# Reading an Antibody Interface on a Phage Head Completion Adaptor

## The starting design and how it sits

The target is a head completion adaptor from an unclassified member of Caudoviricetes, the tailed phages; the sequence may be one domain of it.

Target sequence: MERNTARLENWVLMNNTLFGDIYDDSRGNPNGSRCMTSPLLPMSMQVSSPDEGVEVFTQNTVYLLGKKEQG

The binder is an antibody Fv, a heavy-chain and a light-chain variable domain, each numbered sequentially along the chain shown.

Starting design: VH: QVQLVQSGAELKKPGSSVKVSCKASGYLAEYFRINWVKQAPGQGLEWIGRIKLSSGKTHYNQDFKDKATLTVDKSTNTAYMELSSLRSEDTAVYYCARLTSNFLKDWGQGTLVTVSS VL: DIQMTQSPSTLSASVGDRVTITCKASENILEALSWYQQKPGKAPKLLIYGASRLETGVPSRFSGSGSGTDFTLTISSLQPDDFATYYCGQGYNGTFTFGQGTKVEVK

The structures are computed models, and the verdicts come from predictions about the interface, not from measured affinity. Whether any of these designs really binds is unknown.

In the starting model, heavy-chain Tyr27 lies against target Arg7 and Leu64 and hydrogen-bonds to target Glu9. Heavy-chain Lys52 forms a salt bridge with target Asp51, and heavy-chain Lys105 forms one with target Glu55. Heavy-chain Phe103 and light-chain Tyr49 both rest on target Phe57. Light-chain Arg53 sits close to target Arg3, another positive charge. This design is the first incumbent, and each variant is compared with the incumbent of its moment.

## The heavy-chain loops and the light-chain edge

Q: Take three heavy-chain replacements: arginine in place of Tyr31, tyrosine in place of Lys52 and arginine in place of Ser101. Tyr31 contacts target Glu52 and hydrogen-bonds to target Lys67, Lys52 pairs with target Asp51, and Ser101 only grazes the target around Glu55. Does predicted binding go up, down or stay flat?

A: Down, by a large predicted margin, and the incumbent stays. The model no longer places this variant reliably, so there are no new contacts to read. One plausible factor is that tyrosine at 52 has no positive charge to offer Asp51.

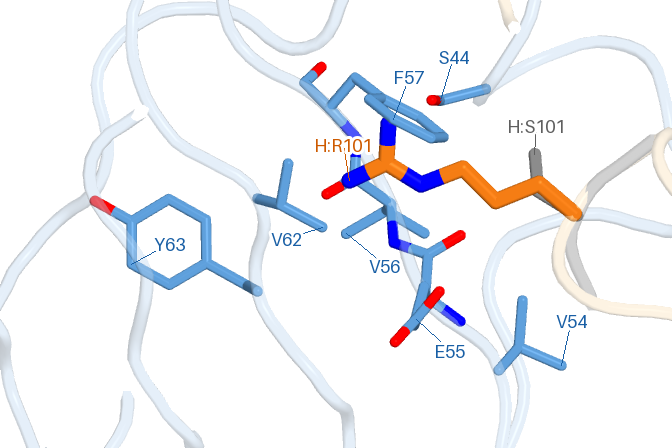
Heavy-chain arginine (orange) in place of Ser101 (gray), laid onto the earlier design's pose, near target Val54, Glu55 and Phe57 (blue). These views use one predicted model apiece and draw its polar contacts as dashes; a bond that most other predictions lack is treated as absent in the text.

Q: Now put tryptophan in place of heavy-chain Tyr27, serine in place of heavy-chain Tyr31 and isoleucine in place of light-chain Arg53. Arg53 hydrogen-bonds to the backbone of target Gln59; the two tyrosines have the contacts already described. How does this alter the modelled interaction?

A: It is enhanced, a plain predicted improvement, and this variant becomes the incumbent. Trp27 covers target Arg7, Leu64 and Gly66, Ser31 hydrogen-bonds to target Glu52, and Ile53 rests on target Phe57. Heavy-chain Glu30 also gains a salt bridge with target Lys67. Removing a positive charge from beside Arg3 may help, but the three replacements are not separated.

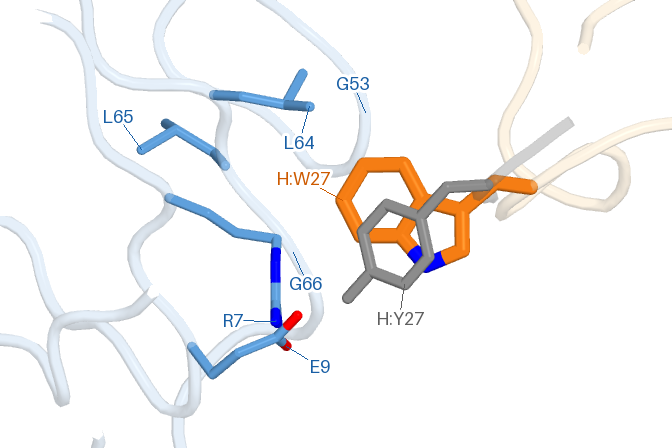
Heavy-chain tryptophan in place of Tyr27, with target Arg7, Glu9, Leu64 and Gly66.

## Around target Phe57

Q: Leucine replaces heavy-chain Phe103 and light-chain Ile53, both of which rest on target Phe57, and phenylalanine replaces light-chain Gly94, which just reaches target Val47. A gain or a loss?

A: A loss, and a large one by prediction; the incumbent stays. Yet Leu103 still meets Phe57, Leu53 shifts to target Arg3, and Phe94 covers target Gln46 and Val47. The contacts do not explain so large a drop.

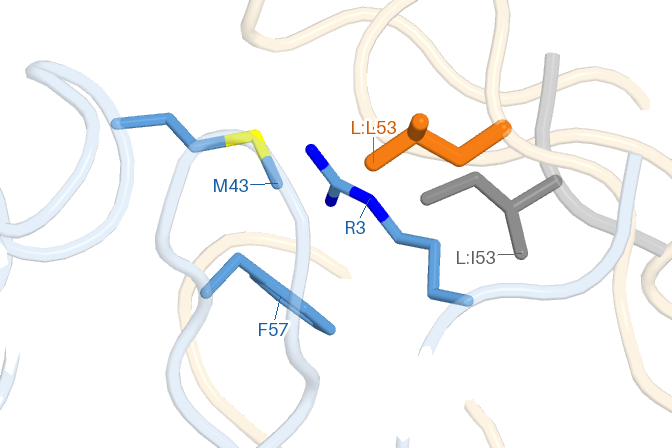
Light-chain leucine in place of Ile53, with target Arg3, Met43 and Phe57.

## CDR-H1 and the tip of CDR-H3

Q: Three heavy-chain replacements come next: isoleucine in place of Leu28, isoleucine in place of Thr100 and serine in place of Asn102. Leu28 lies over target Glu52, Gly66 and Lys67, Thr100 against target Val54, and Asn102 hydrogen-bonds to the backbone of target Met43. Is this predicted to be a better binder than the incumbent?

A: No, it is predicted to be a much poorer one, and it is set aside. Its placement on the target is uncertain, and nothing in the model shows which replacement matters most.

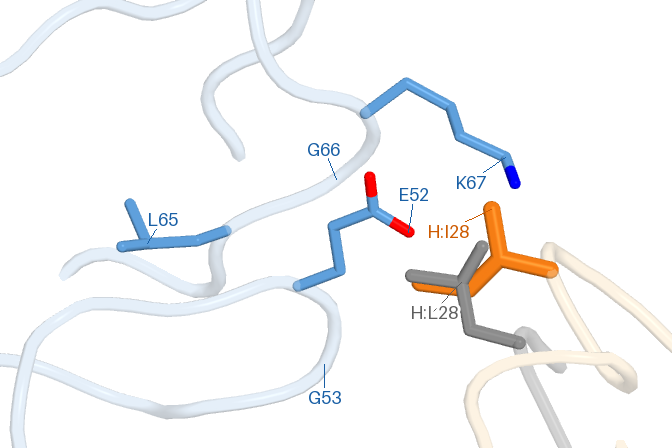
Heavy-chain isoleucine in place of Leu28, with target Glu52, Gly66 and Lys67.

Q: Claim: asparagine in place of heavy-chain Leu28, with leucine in place of heavy-chain Ser101, makes a better binder. Leu28 has the contacts just named, and Ser101 lightly brushes several target residues, including Met43 and Glu55. Agree or disagree?

A: Disagree; it is predicted to bind far worse, and the incumbent holds. Again the model gives no dependable placement. Asparagine is polar where leucine offered a nonpolar surface, which may contribute.

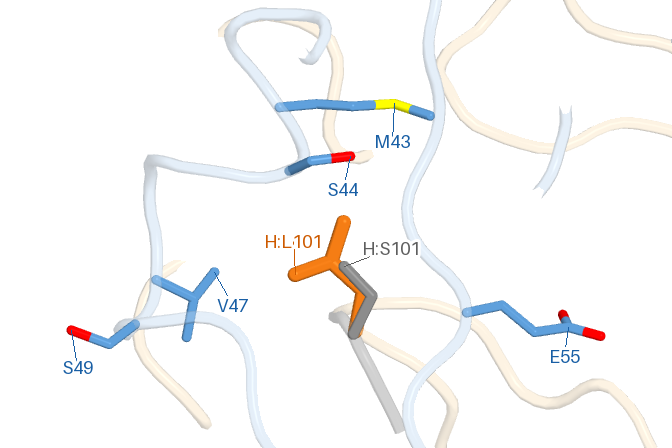
Heavy-chain leucine in place of Ser101, with target Met43, Ser44, Ser49 and Glu55.

Q: What of leucine in place of heavy-chain Arg33, leucine in place of heavy-chain Asn102 and asparagine in place of heavy-chain Lys105? Arg33 rests on target Ser48, Asn102 bonds to the Met43 backbone, and Lys105 pairs with target Glu55. Up, down or flat?

A: Down, with a large predicted drop, so the incumbent is unchanged. Leu33 finds no lasting contact, Leu102 covers target Met43 and Val47, and Asn105 has only a slight contact with Glu55. Neutral asparagine cannot keep the salt bridge, a likely part of the cost.

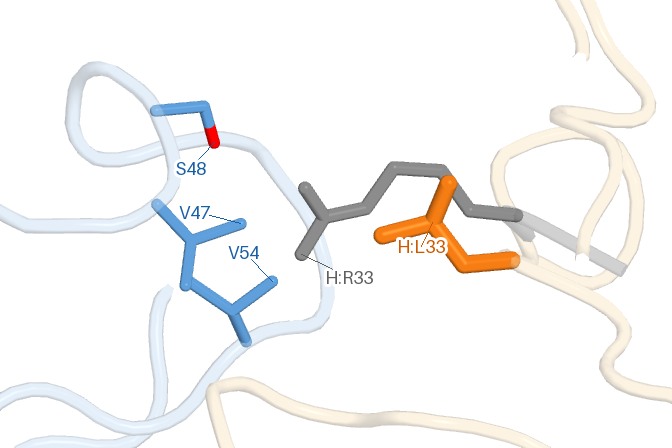
Heavy-chain leucine in place of Arg33, with target Val47, Ser48 and Val54.

## The light-chain face

Q: Three light-chain replacements follow: asparagine in place of Tyr49, glutamate in place of Tyr92 and arginine in place of Asn93. Tyr49 rests on target Phe57, Tyr92 on target Gln46, and Asn93 skims target Val47. How is the modelled interaction altered?

A: It is greatly diminished, and the incumbent stays. Asn49 keeps only a slight contact with Phe57, Glu92 moves onto Val47, and Arg93 makes no stable contact. Heavy-chain Leu28 also loses its contact with target Glu52. Asparagine lacks the aromatic ring that tyrosine sets against Phe57, which may matter here.

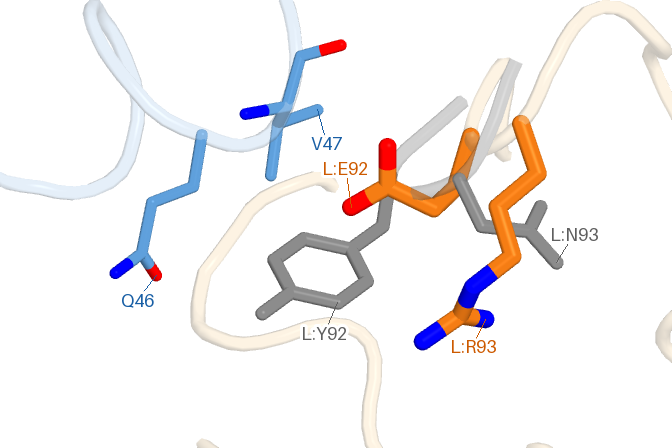
Light-chain glutamate in place of Tyr92 and arginine in place of Asn93, with target Gln46 and Val47.

## CDR-H1 revisited

Q: Tyrosine now replaces heavy-chain Trp27, which covers target Arg7, Leu64 and Gly66, and heavy-chain Ser31, which hydrogen-bonds to target Glu52. Gain or loss?

A: A loss, plain rather than large in the prediction, and the incumbent remains. Tyr27 just reaches Leu64, while Tyr31 lies against Glu52. Leu28 loses its contacts with target Glu52 and Lys67, and Glu30 loses its salt bridge with Lys67. Tyrosine's smaller ring system may cover less of this patch.

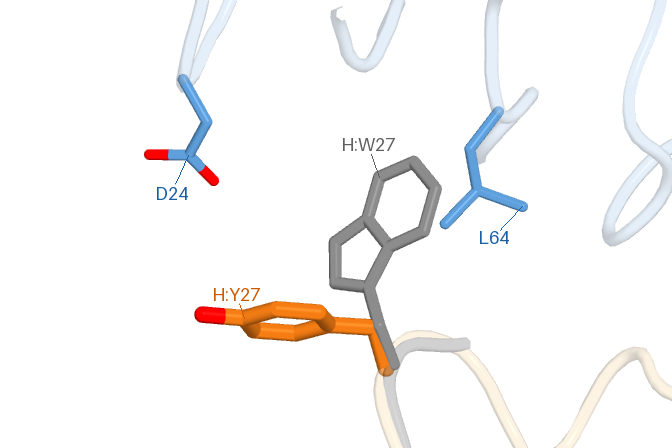
Heavy-chain tyrosine in place of Trp27, with the old binder laid onto the new pose, near target Asp24 and Leu64.

Q: Suppose tyrosine in place of heavy-chain Trp27 comes instead with two light-chain replacements: tyrosine in place of Leu30, which rests on target Pro42 and Met43, and glycine in place of Ala32, which lightly meets Met43. Is this a better binder than the incumbent?

A: No, it is predicted to be a poorer one, by a plain margin, and is not kept. Tyr27 covers Arg7 and Leu64 and hydrogen-bonds to target Glu9, but no longer covers Gly66. Tyr30 keeps Pro42 only, and Gly32 still lightly meets Met43. The smaller side chain at 27 is again a plausible factor, though not an isolated one.

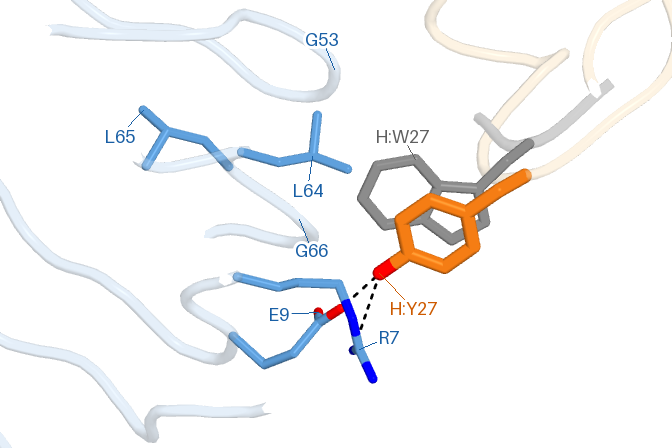
Heavy-chain tyrosine in place of Trp27, with target Arg7, Glu9, Leu64 and Gly66.

## Light-chain contacts near Met43 and Val47

Q: Claim: three light-chain replacements improve the binder, namely leucine in place of Gly50, glutamine in place of Tyr92 and phenylalanine in place of Gly94. Gly50 just meets target Met43, Tyr92 rests on target Gln46, and Gly94 skims target Val47. Agree or disagree?

A: Disagree; it is predicted to bind worse, plainly so, and the incumbent stays. Leu50 covers Met43 and Phe57, Gln92 hydrogen-bonds to Gln46 and meets Val47, and Phe94 adds little. Light-chain Ile53 loses Phe57, so the added bulk at 50 may trade one contact for another.

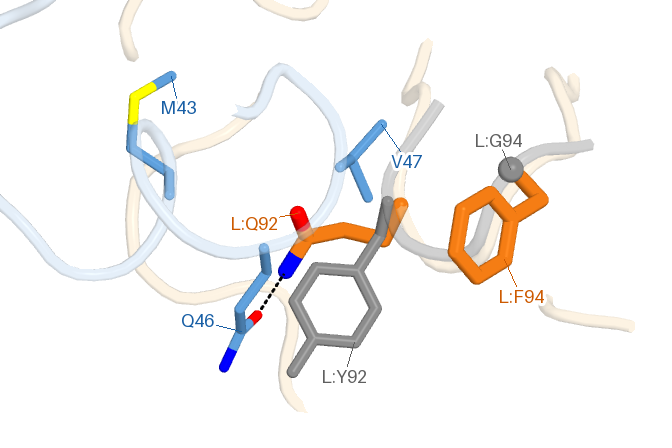
Light-chain glutamine in place of Tyr92 and phenylalanine in place of Gly94, with target Met43, Gln46 and Val47.

Q: Isoleucine replaces heavy-chain Lys52, the partner of target Asp51, while histidine replaces light-chain Tyr92 and lysine replaces light-chain Gly94, both with the contacts just described. Up, down or flat?

A: Down, by a large predicted margin; the incumbent is untouched. The model cannot settle where this variant sits. Isoleucine has no charge to pair with Asp51, a reasonable suspect, though the light-chain replacements may share the blame.

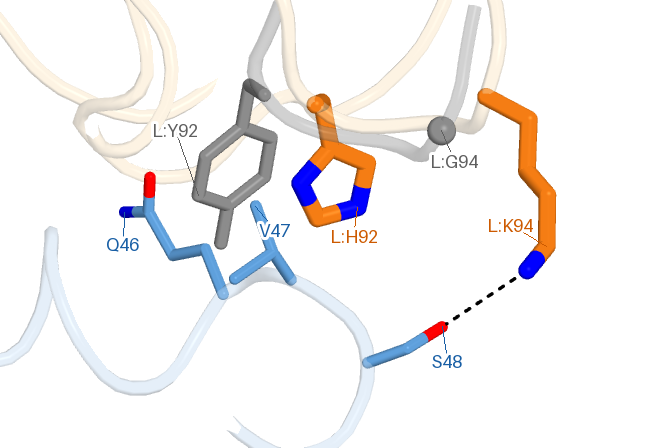
Light-chain histidine in place of Tyr92 and lysine in place of Gly94, with target Gln46, Val47 and Ser48.

## The centre of CDR-H3

Q: Alanine replaces heavy-chain Ser101, which has only light contacts around target Glu55, and threonine replaces light-chain Gly94, which skims target Val47. How is the modelled interaction altered?

A: It is enhanced, a plain predicted improvement, and this variant becomes the incumbent. Ala101 rests on Glu55, and its backbone hydrogen-bonds to that residue. Thr94 makes no stable contact. Light-chain Tyr92 shifts from Gln46 to Val47, and Asn102 gives up its bond to the Met43 backbone. Alanine's small size may suit this close spot.

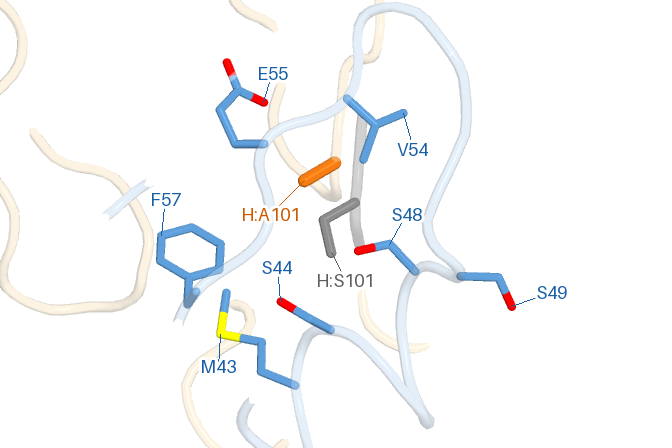
Heavy-chain alanine in place of Ser101, with target Met43, Ser49, Val54 and Glu55.

Q: Try asparagine in place of heavy-chain Ser31, tyrosine in place of heavy-chain Phe103 and arginine in place of light-chain Ile53. Ser31 now lightly meets target Glu52, Phe103 rests on target Glu55, and Ile53 touches target Arg3 and Phe57. Gain or loss?

A: A loss, and a large one by prediction, so the incumbent stays. No trustworthy placement emerges. Arginine at 53 brings a positive charge back beside Arg3, which probably does not help.

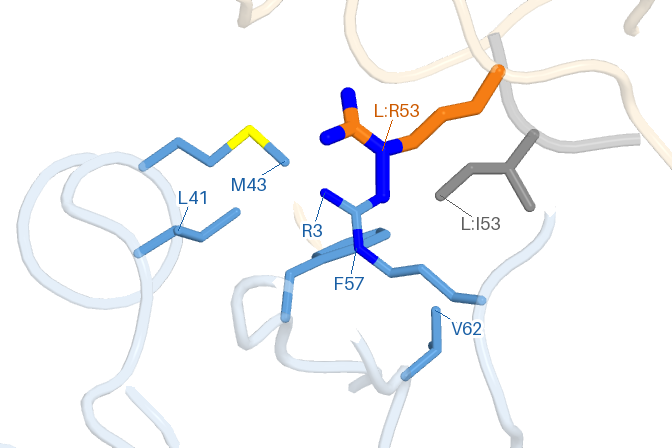
Light-chain arginine in place of Ile53, with target Arg3, Met43 and Phe57.

Q: Three heavy-chain neighbours change together: isoleucine in place of Thr100, threonine in place of Ala101 and serine in place of Phe103. All three old residues meet target Glu55, Thr100 through a hydrogen bond. Is this a better binder than the incumbent?

A: No, it is predicted to be a much poorer one, and the incumbent holds. Its position on the target is unresolved. Isoleucine's side chain cannot make Thr100's hydrogen bond, one likely cost among three changes.

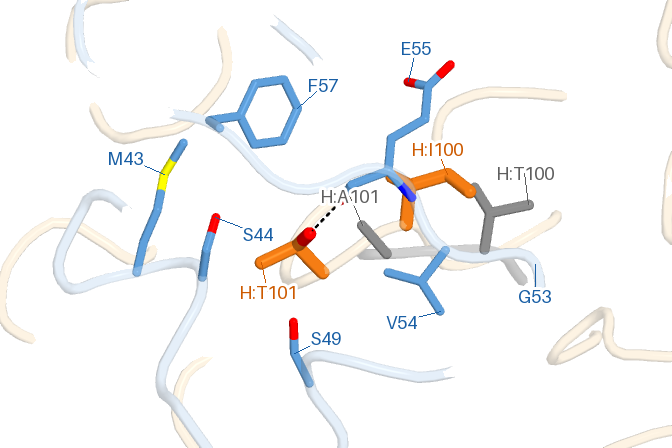
Heavy-chain isoleucine in place of Thr100 and threonine in place of Ala101, with target Val54, Glu55 and Phe57.

Q: Claim: aspartate in place of heavy-chain Leu28, tryptophan in place of heavy-chain Asn102 and glutamine in place of light-chain Gly91 make a better binder. Leu28 lies over target Glu52, Gly66 and Lys67, Asn102 lightly meets target Met43, Val47 and Ser48, and Gly91 skims Val47. Agree or disagree?

A: Disagree; it is predicted to bind far worse, and it is dropped. The model finds no reliable arrangement. Aspartate sets a negative charge near Glu52, a possible penalty, although Lys67 is also close.

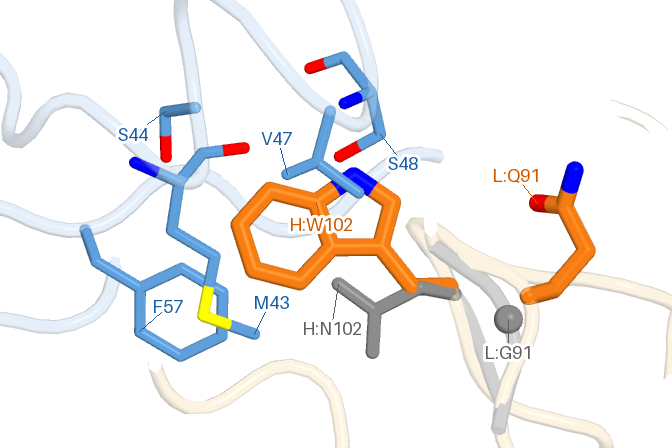
Heavy-chain tryptophan in place of Asn102 and light-chain glutamine in place of Gly91, laid onto the earlier design's pose, near target Met43, Val47 and Ser48.

## CDR-L1 over the target helix

Q: Tryptophan replaces both light-chain Leu30, which lightly meets target Pro42, Met43, Gln46 and Val47, and light-chain Glu31, which skims Met43. Up, down or flat?

A: Down, with a large predicted drop, and the incumbent stays. The variant has no dependable placement. Two large side chains side by side may be too bulky here.

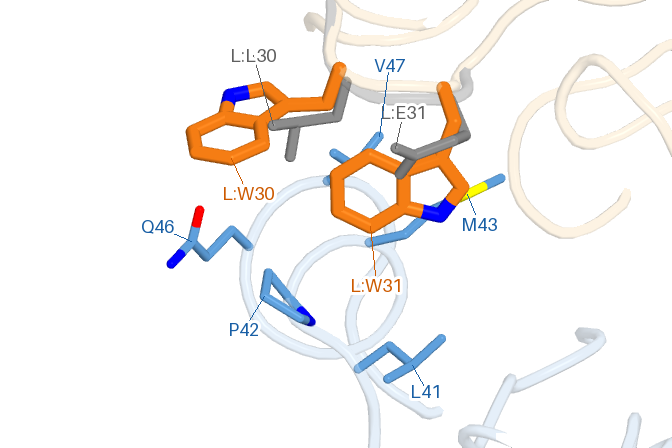
Light-chain tryptophan in place of Leu30 and Glu31, laid onto the earlier design's pose, near target Pro42, Met43, Gln46 and Val47.

Q: Serine replaces heavy-chain Phe103, which rests on target Glu55; tyrosine replaces light-chain Leu30, with its light contacts just listed; and aspartate replaces light-chain Tyr92, which rests on target Val47. How is the modelled interaction altered?

A: It is enhanced, a plain predicted improvement, and this variant becomes the incumbent. Tyr30 covers Pro42 and Val47 and hydrogen-bonds to Gln46. Asp92 stays on Val47, and Ser103 only lightly meets Glu55. Asn102 gains a hydrogen bond to target Ser48, and light-chain Ala32 settles on Met43 and Val47. Tyrosine offers both an aromatic ring and a polar group, which may suit this mixed surface, but the three changes are not separated.

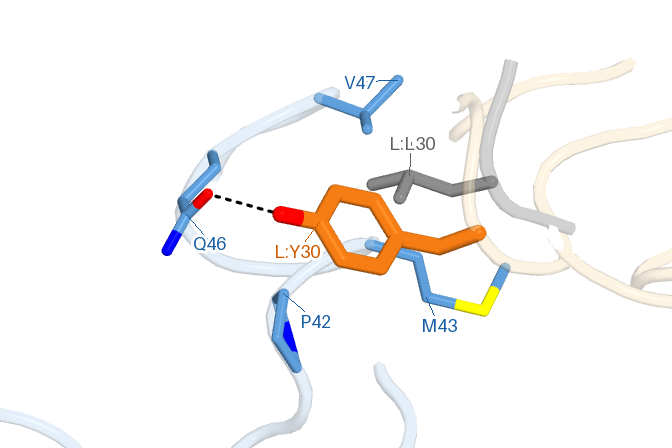
Light-chain tyrosine in place of Leu30, with target Pro42, Met43, Gln46 and Val47.

## What this target wants from a binder

That last variant is the best overall, and it is predicted to be far better than the starting design.

Final design: VH: QVQLVQSGAELKKPGSSVKVSCKASGWLAESFRINWVKQAPGQGLEWIGRIKLSSGKTHYNQDFKDKATLTVDKSTNTAYMELSSLRSEDTAVYYCARLTANSLKDWGQGTLVTVSS VL: DIQMTQSPSTLSASVGDRVTITCKASENIYEALSWYQQKPGKAPKLLIYGASILETGVPSRFSGSGSGTDFTLTISSLQPDDFATYYCGQGDNTTFTFGQGTKVEVK

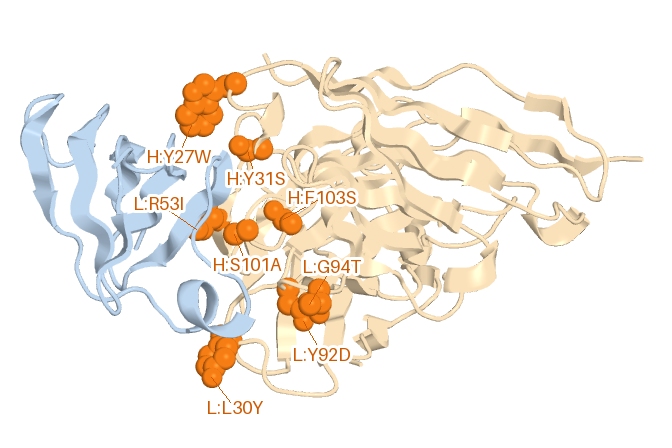
The whole final complex, target pale blue and binder pale orange, with side chains that differ from the start as orange spheres.

For CDR-H1, the predictions favor a large aromatic at heavy-chain 27, against target Arg7, Leu64 and Gly66: tryptophan arrives in an improved variant, and both returns to tyrosine come with losses. Leucine is worth keeping at 28, since isoleucine, asparagine and aspartate all appear in much weaker variants. Serine at 31 fits beside Glu52; arginine, asparagine and tyrosine there accompany losses. Lysine at 52 suits Asp51, and both uncharged replacements fall in poor sets.

In CDR-H3, the predictions favor threonine at 100 and a small residue at 101, where alanine does well and arginine, leucine and threonine do not. Position 103 is less clear: serine appears in both a poor variant and the best one, so an aromatic there does not look essential.

On the light chain, tyrosine at 49 and isoleucine at 53 sit well on Phe57, and a positive charge at 53 near Arg3 is best avoided. Tyrosine at 30 can serve Pro42, Gln46 and Val47, though it also appears in one weaker variant. Aspartate is acceptable at 92, but its own share of the gain is unknown.

Nearly all of these replacements came in groups, so each lesson is a lead to test singly, not a settled rule.